A phenylalanine ring sits at the heart of this site, on a helical surface it shares with an isoleucine, a lysine and a tyrosine, with loops close by. The target is an ankyrin repeat domain-containing protein from Helicobacter, possibly just one domain of it, and the binder is a 77-residue miniprotein.

Target sequence: MKHTIFFLVFLLFGYARADSIDTPTQQTHKIQSSLYKKWEKQWGNYQWNNNAIGNKSYAFETAYIIIEMIDKSDIDGLSYLYQALQKDKEHNMAFLNGIIGEPTFEKKAIDKANFEALEFLLKNDVIDINATISDDALQEYSLPTYATQKLQEAKAKGDSKAIQNYEKIIKFLQEYETK

Starting binder: MSKYTQYSDEDVEKMTAAEAIQVMLDIFEDFPELAEKHKAIARRLRRKKGKPISPKTEAFLRALAIDLIEDLKKHLE

Structure prediction before any mutation:
């Protein structure tokens, strides 16, 4: 009985960690991502046009911001940016699926042991499960093979937090492939 | 004419990634106003200089160089 009551209170407060559960003030319903605000100010109203170099500048800046969001684990920023990119999905998805964002988004996510970013990227089809990662020697790896190598590196360093994250990533990738 | 606008598309398509990067960086050095106009590109290219480049990215860098040379031609008109 005590555990049941304690569990319900924990679930309520655990659920309330989401920005949408806080009071409906401007603080909890406003975009908190400084990286998204930076991108939106410069590029939020950008439209593809006949200026090929201008379109490439937009694509580079957007890919660069995504890489920074992954690097800093700004999942809210990724979500807001992904929604904004849906306004011109045909053009925006083409460069997200291309070679823009080197390191690639998946490489950055796995290098940082960032499960939440990798999960977001796969579930929203920003990256393909069959994507490969090139290391600095330009050898290519599948996502699970690359994550496994990173796990072995983390084990060699005794980095228990990274080990936990890579085990979660590998399990997720294996389950994702069977679907 | 500038020495960079003499590159044809065929000339650029024969470049390595390292050569294409260096041509673009040289353009930005000689035309700082274009470097400011395209500062995201300029910053990213400076970080890539001297690093391994995948074959997929190599093709993109050649296409980018072609586009930058075209922008330079328009800048000089």

Every structure and outcome here comes from a structure prediction model, and none has been tested experimentally. Each round compares a variant with the working design, meaning the best one so far, and all changes are to the binder. At first the working design is the starting binder, which the model cannot place on the target with confidence.

Round 1: what does T57V do in the binder's fifth helix?

Prediction: The change is expected to hurt. Valine keeps threonine's branched shape but has a methyl in place of the hydroxyl. Neither version docks reliably, so contacts cannot explain the difference, and T57 stays.

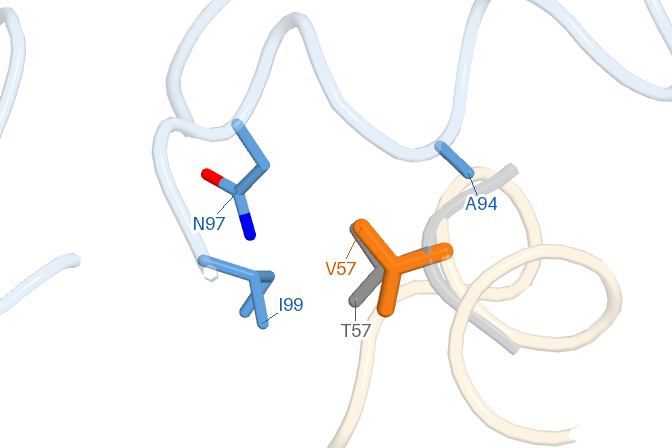
T57V near target A94, N97 and I99, with the old binder overlaid on the new pose, the old side chain gray, the new one orange and target residues blue. Here and below, any dashes link polar atoms that lie close in one sampled model; the text follows the consensus of the predictions, so the two can differ.

Round 2: what about K56Y, one position earlier in the binder?

Prediction: This variant is inferior by the score. A flexible, positive side chain becomes an aromatic one, but the binder still has no dependable placement from which to read a cause.

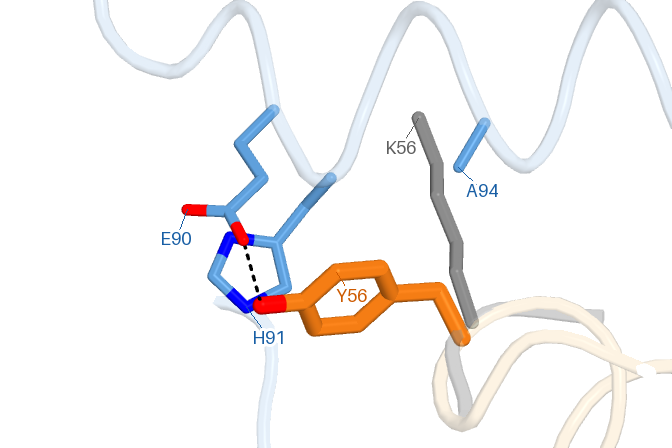
K56Y near target E90, H91 and A94, with the old binder overlaid on the new pose.

Round 3: how does A63E, further along the same helix, fare?

Prediction: It is predicted to stabilize the complex greatly, and it enters the working design. The binder now docks confidently, with E63 lying against target K56 and forming a salt bridge to it. Alanine has neither the reach nor the charge for this, so the new pairing probably helps fix the binder's orientation.

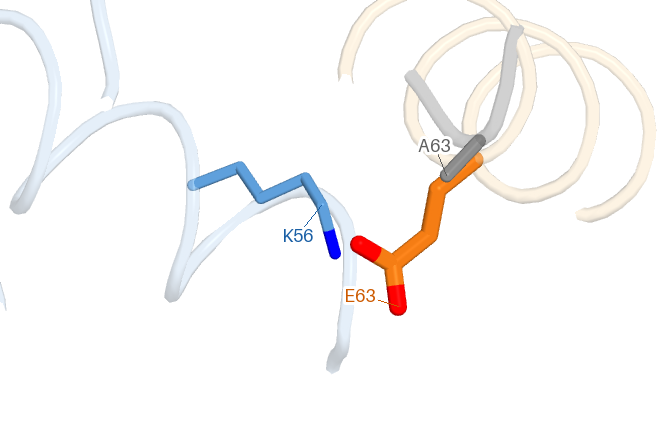
A63E beside target K56.

Round 4: what happens with I41T in the binder's fourth helix?

Prediction: Binding is predicted to weaken sharply. Binder I41 rests against target S57 and F60, and with threonine the docking becomes uncertain. A smaller, more polar side chain is likely a poor cover for the phenylalanine ring.

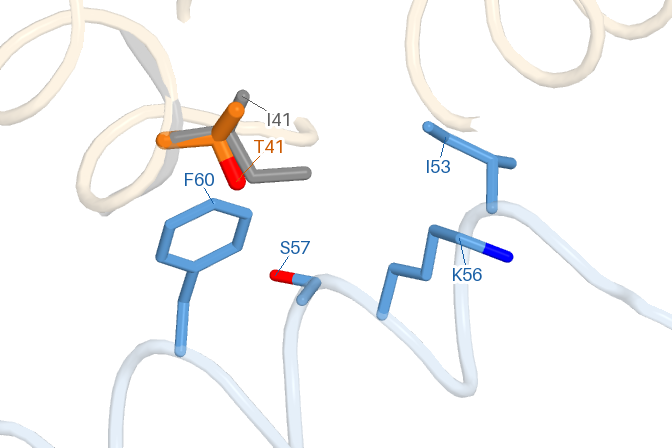
I41T overlaid on the earlier pose, with target I53, K56, S57 and F60.

Round 5: how does the pair I41K/D67W compare?

Prediction: It is far inferior by the score. In the working design, D67 touches target A52 and I53 and makes a second salt bridge to target K56. The variant removes that acid, puts a charge in place of the binder's nonpolar I41, and loses its defined placement. Either change could be responsible.

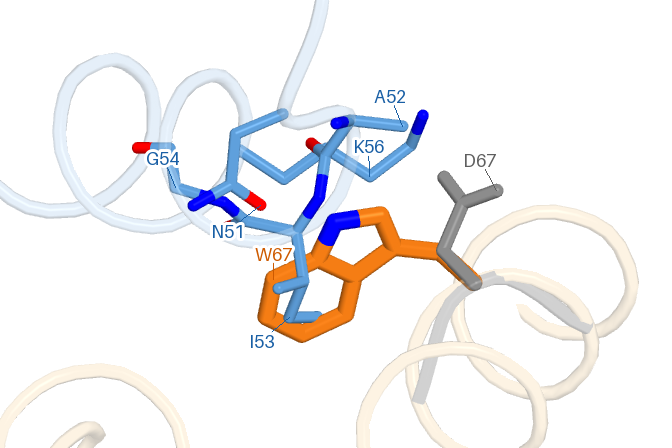
D67W overlaid on the earlier pose, with target residues including A52, I53 and K56.

Round 6: what comes of I41L/E63P?

Prediction: The pair is expected to hurt badly, and the model no longer settles on a pose. Leucine reshapes the side chain that met target S57 and F60. Proline removes the binder's E63 salt bridge to target K56 and tends to disrupt helices, which makes it a natural suspect, though its effect is not isolated.

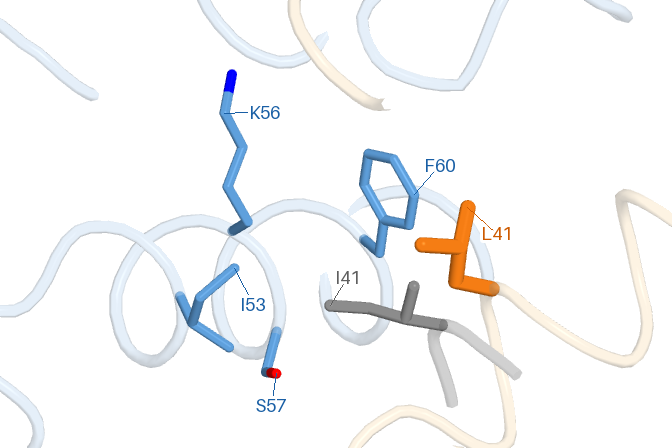
I41L with target I53, K56, S57 and F60.

Round 7: what is the effect of L68F in the fifth helix?

Prediction: It is predicted to weaken binding, so L68 stays. Leucine and phenylalanine both contact target I53, and the variant even gains a hydrogen bond from binder H38 to target S57. These contacts do not account for the decline.

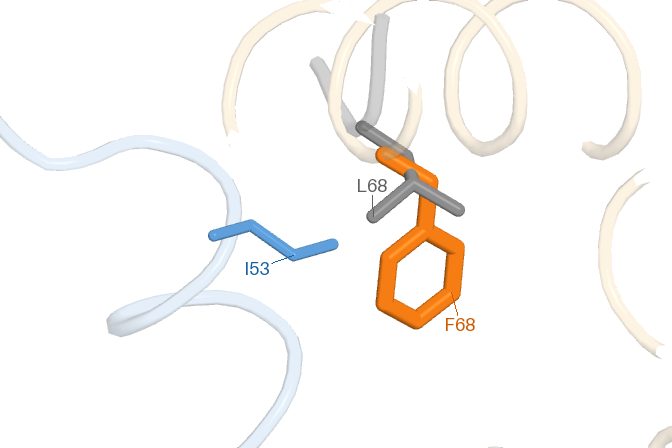
L68F beside target I53.

Round 8: what does D67Y do on its own?

Prediction: The change is predicted to destabilize the complex severely. Aspartate lay against target A52, I53 and K56, whereas the tyrosine variant cannot be placed reliably. At this stage the binder seems to depend on its second salt bridge to target K56, or else has trouble accommodating the ring.

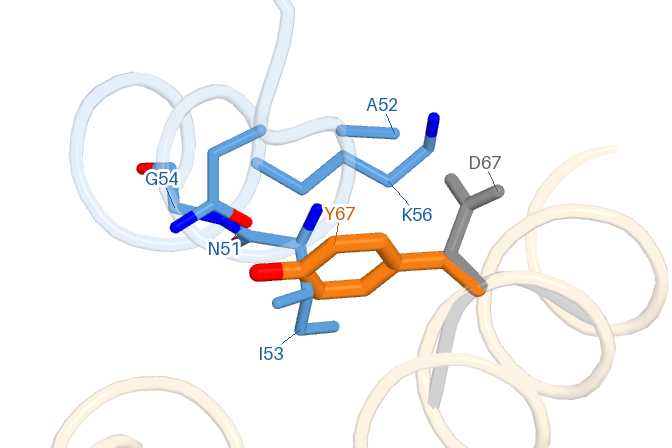
D67Y overlaid on the earlier pose, with target residues including A52, I53 and K56.

Round 9: where does I41V/L64K land?

Prediction: By the score, it is far inferior. Binder I41 and L64 both touch target F60, and L64 also meets target K56. With both changed, the docking is uncertain. Trimming the isoleucine may leave a gap, and the new lysine may repel the target's, but the two effects cannot be separated.

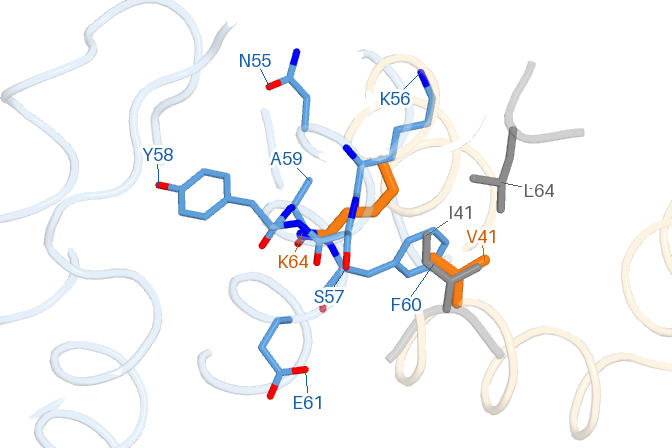
I41V/L64K overlaid on the earlier pose, with target residues including K56, S57 and F60.

Round 10: and the single change L64A?

Prediction: This is expected to hurt a great deal, and it leaves the binder without a trustworthy pose. Alanine suits a helix and adds no charge, so the likely cause is the loss of leucine's nonpolar bulk against target K56 and F60.

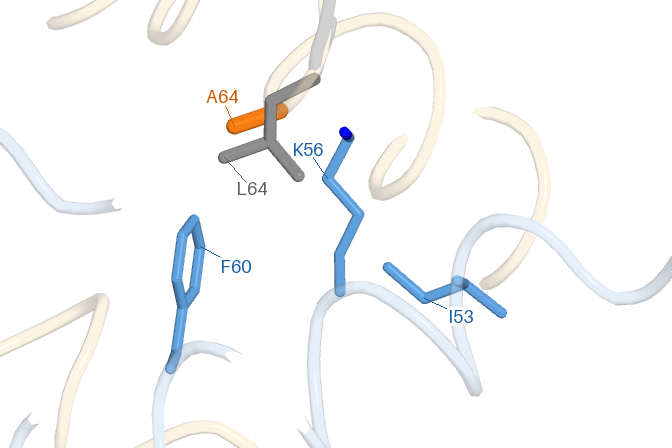
L64A with target I53, K56 and F60.

Round 11: what does P52I do in the loop between the binder's fourth and fifth helices?

Prediction: It is predicted to destabilize the complex. Proline and isoleucine each touch L138 on a target strand, so the contacts offer no clear reason. The working design still carries only A63E.

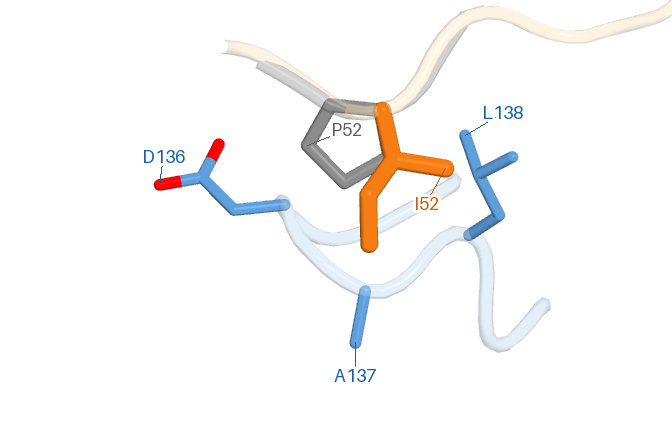
P52I near target D136, A137 and L138, with the old binder overlaid on the new pose.

Round 12: how does R44Y, in the fourth helix, fare?

Prediction: It is predicted to strengthen binding substantially and is carried forward. Arginine lay across target F60, Y64 and I100 and hydrogen bonded to the backbone of that F60. Tyrosine keeps the contact with the phenylalanine and hydrogen bonds to the backbone of target I100.

The neighbors adjust too: binder A40 now meets target Y64 and binder I41 reaches target K56, while binder L64 leaves target F60. A rigid ring may fit this largely nonpolar patch better than a flexible, charged chain.

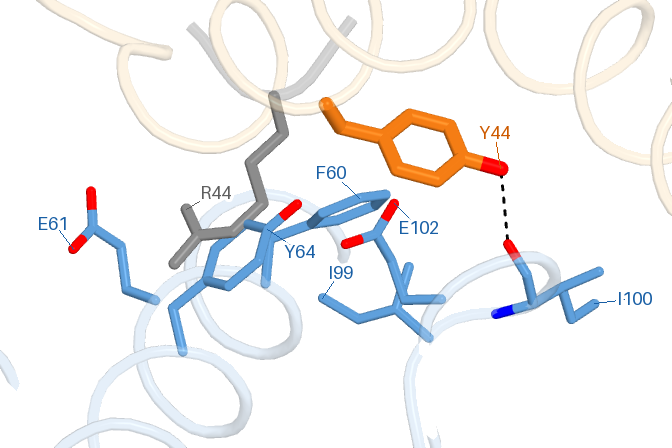
R44Y among target residues including F60, Y64 and I100.

Round 13: what happens with L64V?

Prediction: The score is essentially unchanged, and the working design keeps leucine. Both side chains contact target K56. Valine may supply enough bulk where alanine did not, or the position may matter less now that it no longer touches target F60.

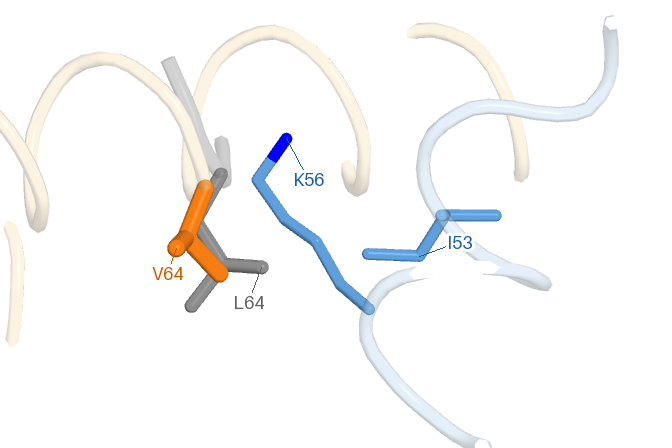
L64V with target I53 and K56.

Round 14: what do R47E/P52K do together?

Prediction: The pair is expected to help, and both changes join the working design. Binder R47 only grazed target Y64 and E102, whereas E47 sits against that tyrosine and hydrogen bonds to it. In the loop, binder P52 had by now no consistent partner, and K52 reaches target A137 and L138. Binder D67 gives up its contact with target A52. Both new side chains engage the target, so neither can take the credit alone.

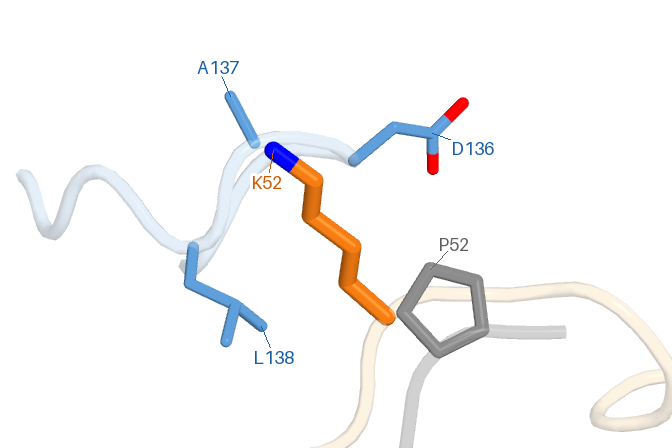
P52K beside target D136, A137 and L138.

Round 15: how does Y44W/D67Y compare?

Prediction: Binding is predicted to stay about the same, so neither change is kept. Like binder Y44 in the current pose, tryptophan contacts target F60 and Y64, with a backbone hydrogen bond to the latter, and it adds target I100. Binder Y67 loses the salt bridge but lies along target A52, I53 and K56.

D67Y alone was very costly in round 8. The tryptophan may compensate here, or the changes adopted since then may have made that salt bridge less important.

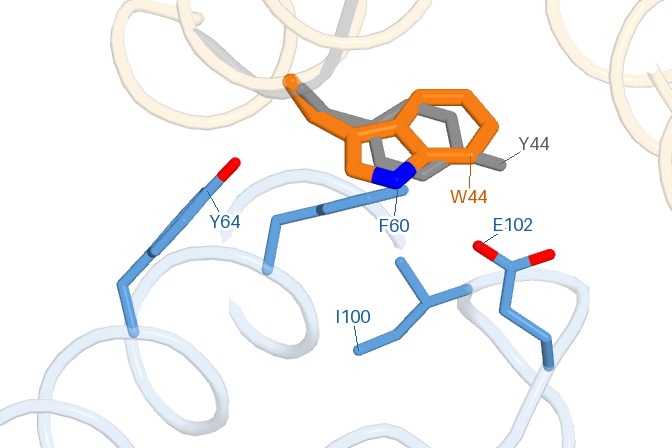
Y44W with target F60, Y64, I100 and E102.

Round 16: what about K48W, toward the end of the fourth helix?

Prediction: The variant is inferior by the score. Binder K48 forms a salt bridge with target E102, which tryptophan can touch but cannot match in charge. Elsewhere, binder L64 and D67 regain contacts, while binder E47, K52 and F60 lose packing against target Y64, A137 and I100, respectively. The missing charge pair and this rearrangement may both contribute.

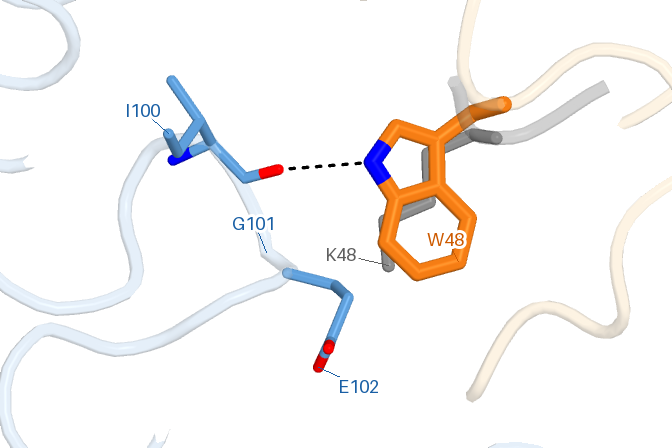
K48W beside target I100, G101 and E102.

Round 17: what is the result of I41T/D71V?

Prediction: Binding is predicted to weaken greatly. Binder I41 spans target I53, K56, S57 and F60, but threonine packs only against the phenylalanine, while hydrogen bonding to the serine. Binder position 71 touches target I53 either way, and the binder's own F60 loses target I100. Together with round 4, this suggests that a hydrogen bond is a poor trade for isoleucine's packing, although D71V may share the blame.

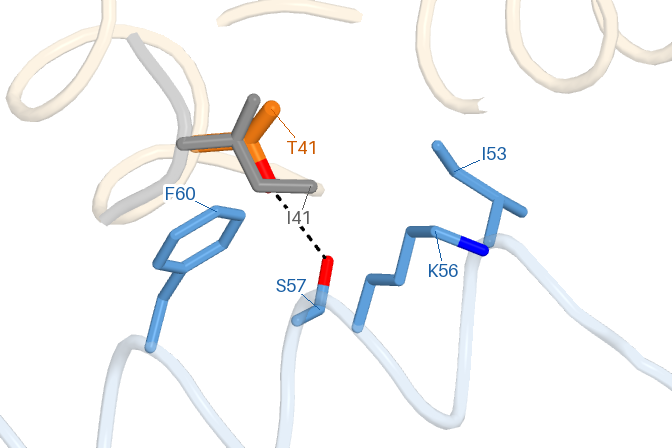
I41T with target I53, K56, S57 and F60.

Round 18: how does A40G/K52P fare?

Prediction: It is roughly level by the score, and the working design stands. Binder A40 nestles against target F60, E61 and Y64, which glycine only brushes. Proline, back in the binder's loop, contacts target D136 and L138, where lysine met A137 and L138. Neither replaced side chain appears essential, though opposing effects could be cancelling.

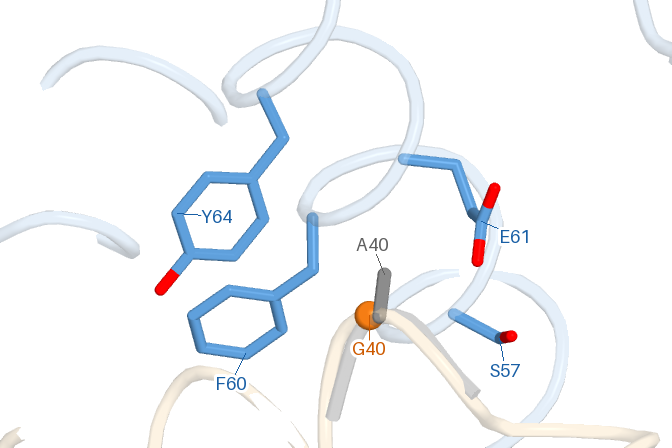
A40G with target S57, F60, E61 and Y64.

The best design overall is the one from round 14, carrying R44Y/R47E/P52K/A63E. It is far superior to the start by the score, and its interface is predicted with confidence.

Final binder: MSKYTQYSDEDVEKMTAAEAIQVMLDIFEDFPELAEKHKAIARYLREKKGKKISPKTEAFLRELAIDLIEDLKKHLE

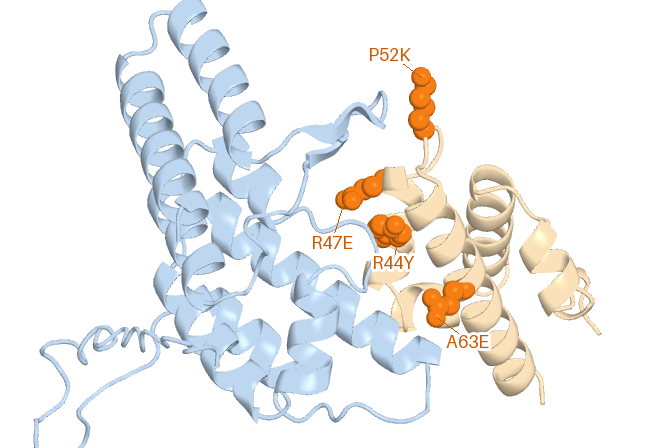
The whole final complex, with the target pale blue, the binder pale orange and the side chains that differ from the start as orange spheres.

What does this target want from a binder? The predictions favor two helices that cover the target's I53, F60 and Y64 with nonpolar side chains and meet its nearby charges with opposite ones. The clearest gains come from a glutamate at binder position 63, paired with target K56, and a tyrosine at 44, against target F60. Tryptophan may also serve at 44, though it appears only in a paired change. Position 41 favors isoleucine: threonine alone is very costly, and every pair that replaces it also does far worse. Position 64 favors some aliphatic bulk, with valine matching leucine once Y44 is present.

Around that core, the predictions favor a lysine at binder position 48 for target E102 and an aspartate at 67 for target K56, although the aspartate may matter less in the later interface. Binder E47 and K52 are favored as a pair, reaching target Y64 and the region around target L138.

The changes to avoid are those that put polar or very small side chains at binder positions 41 and 64, or that trade a salt bridge for bulk with nothing to compensate. A helical proline at 63 is probably unwise as well, and the predictions disfavor phenylalanine at 68 and isoleucine at 52 even though both keep their contact with the target.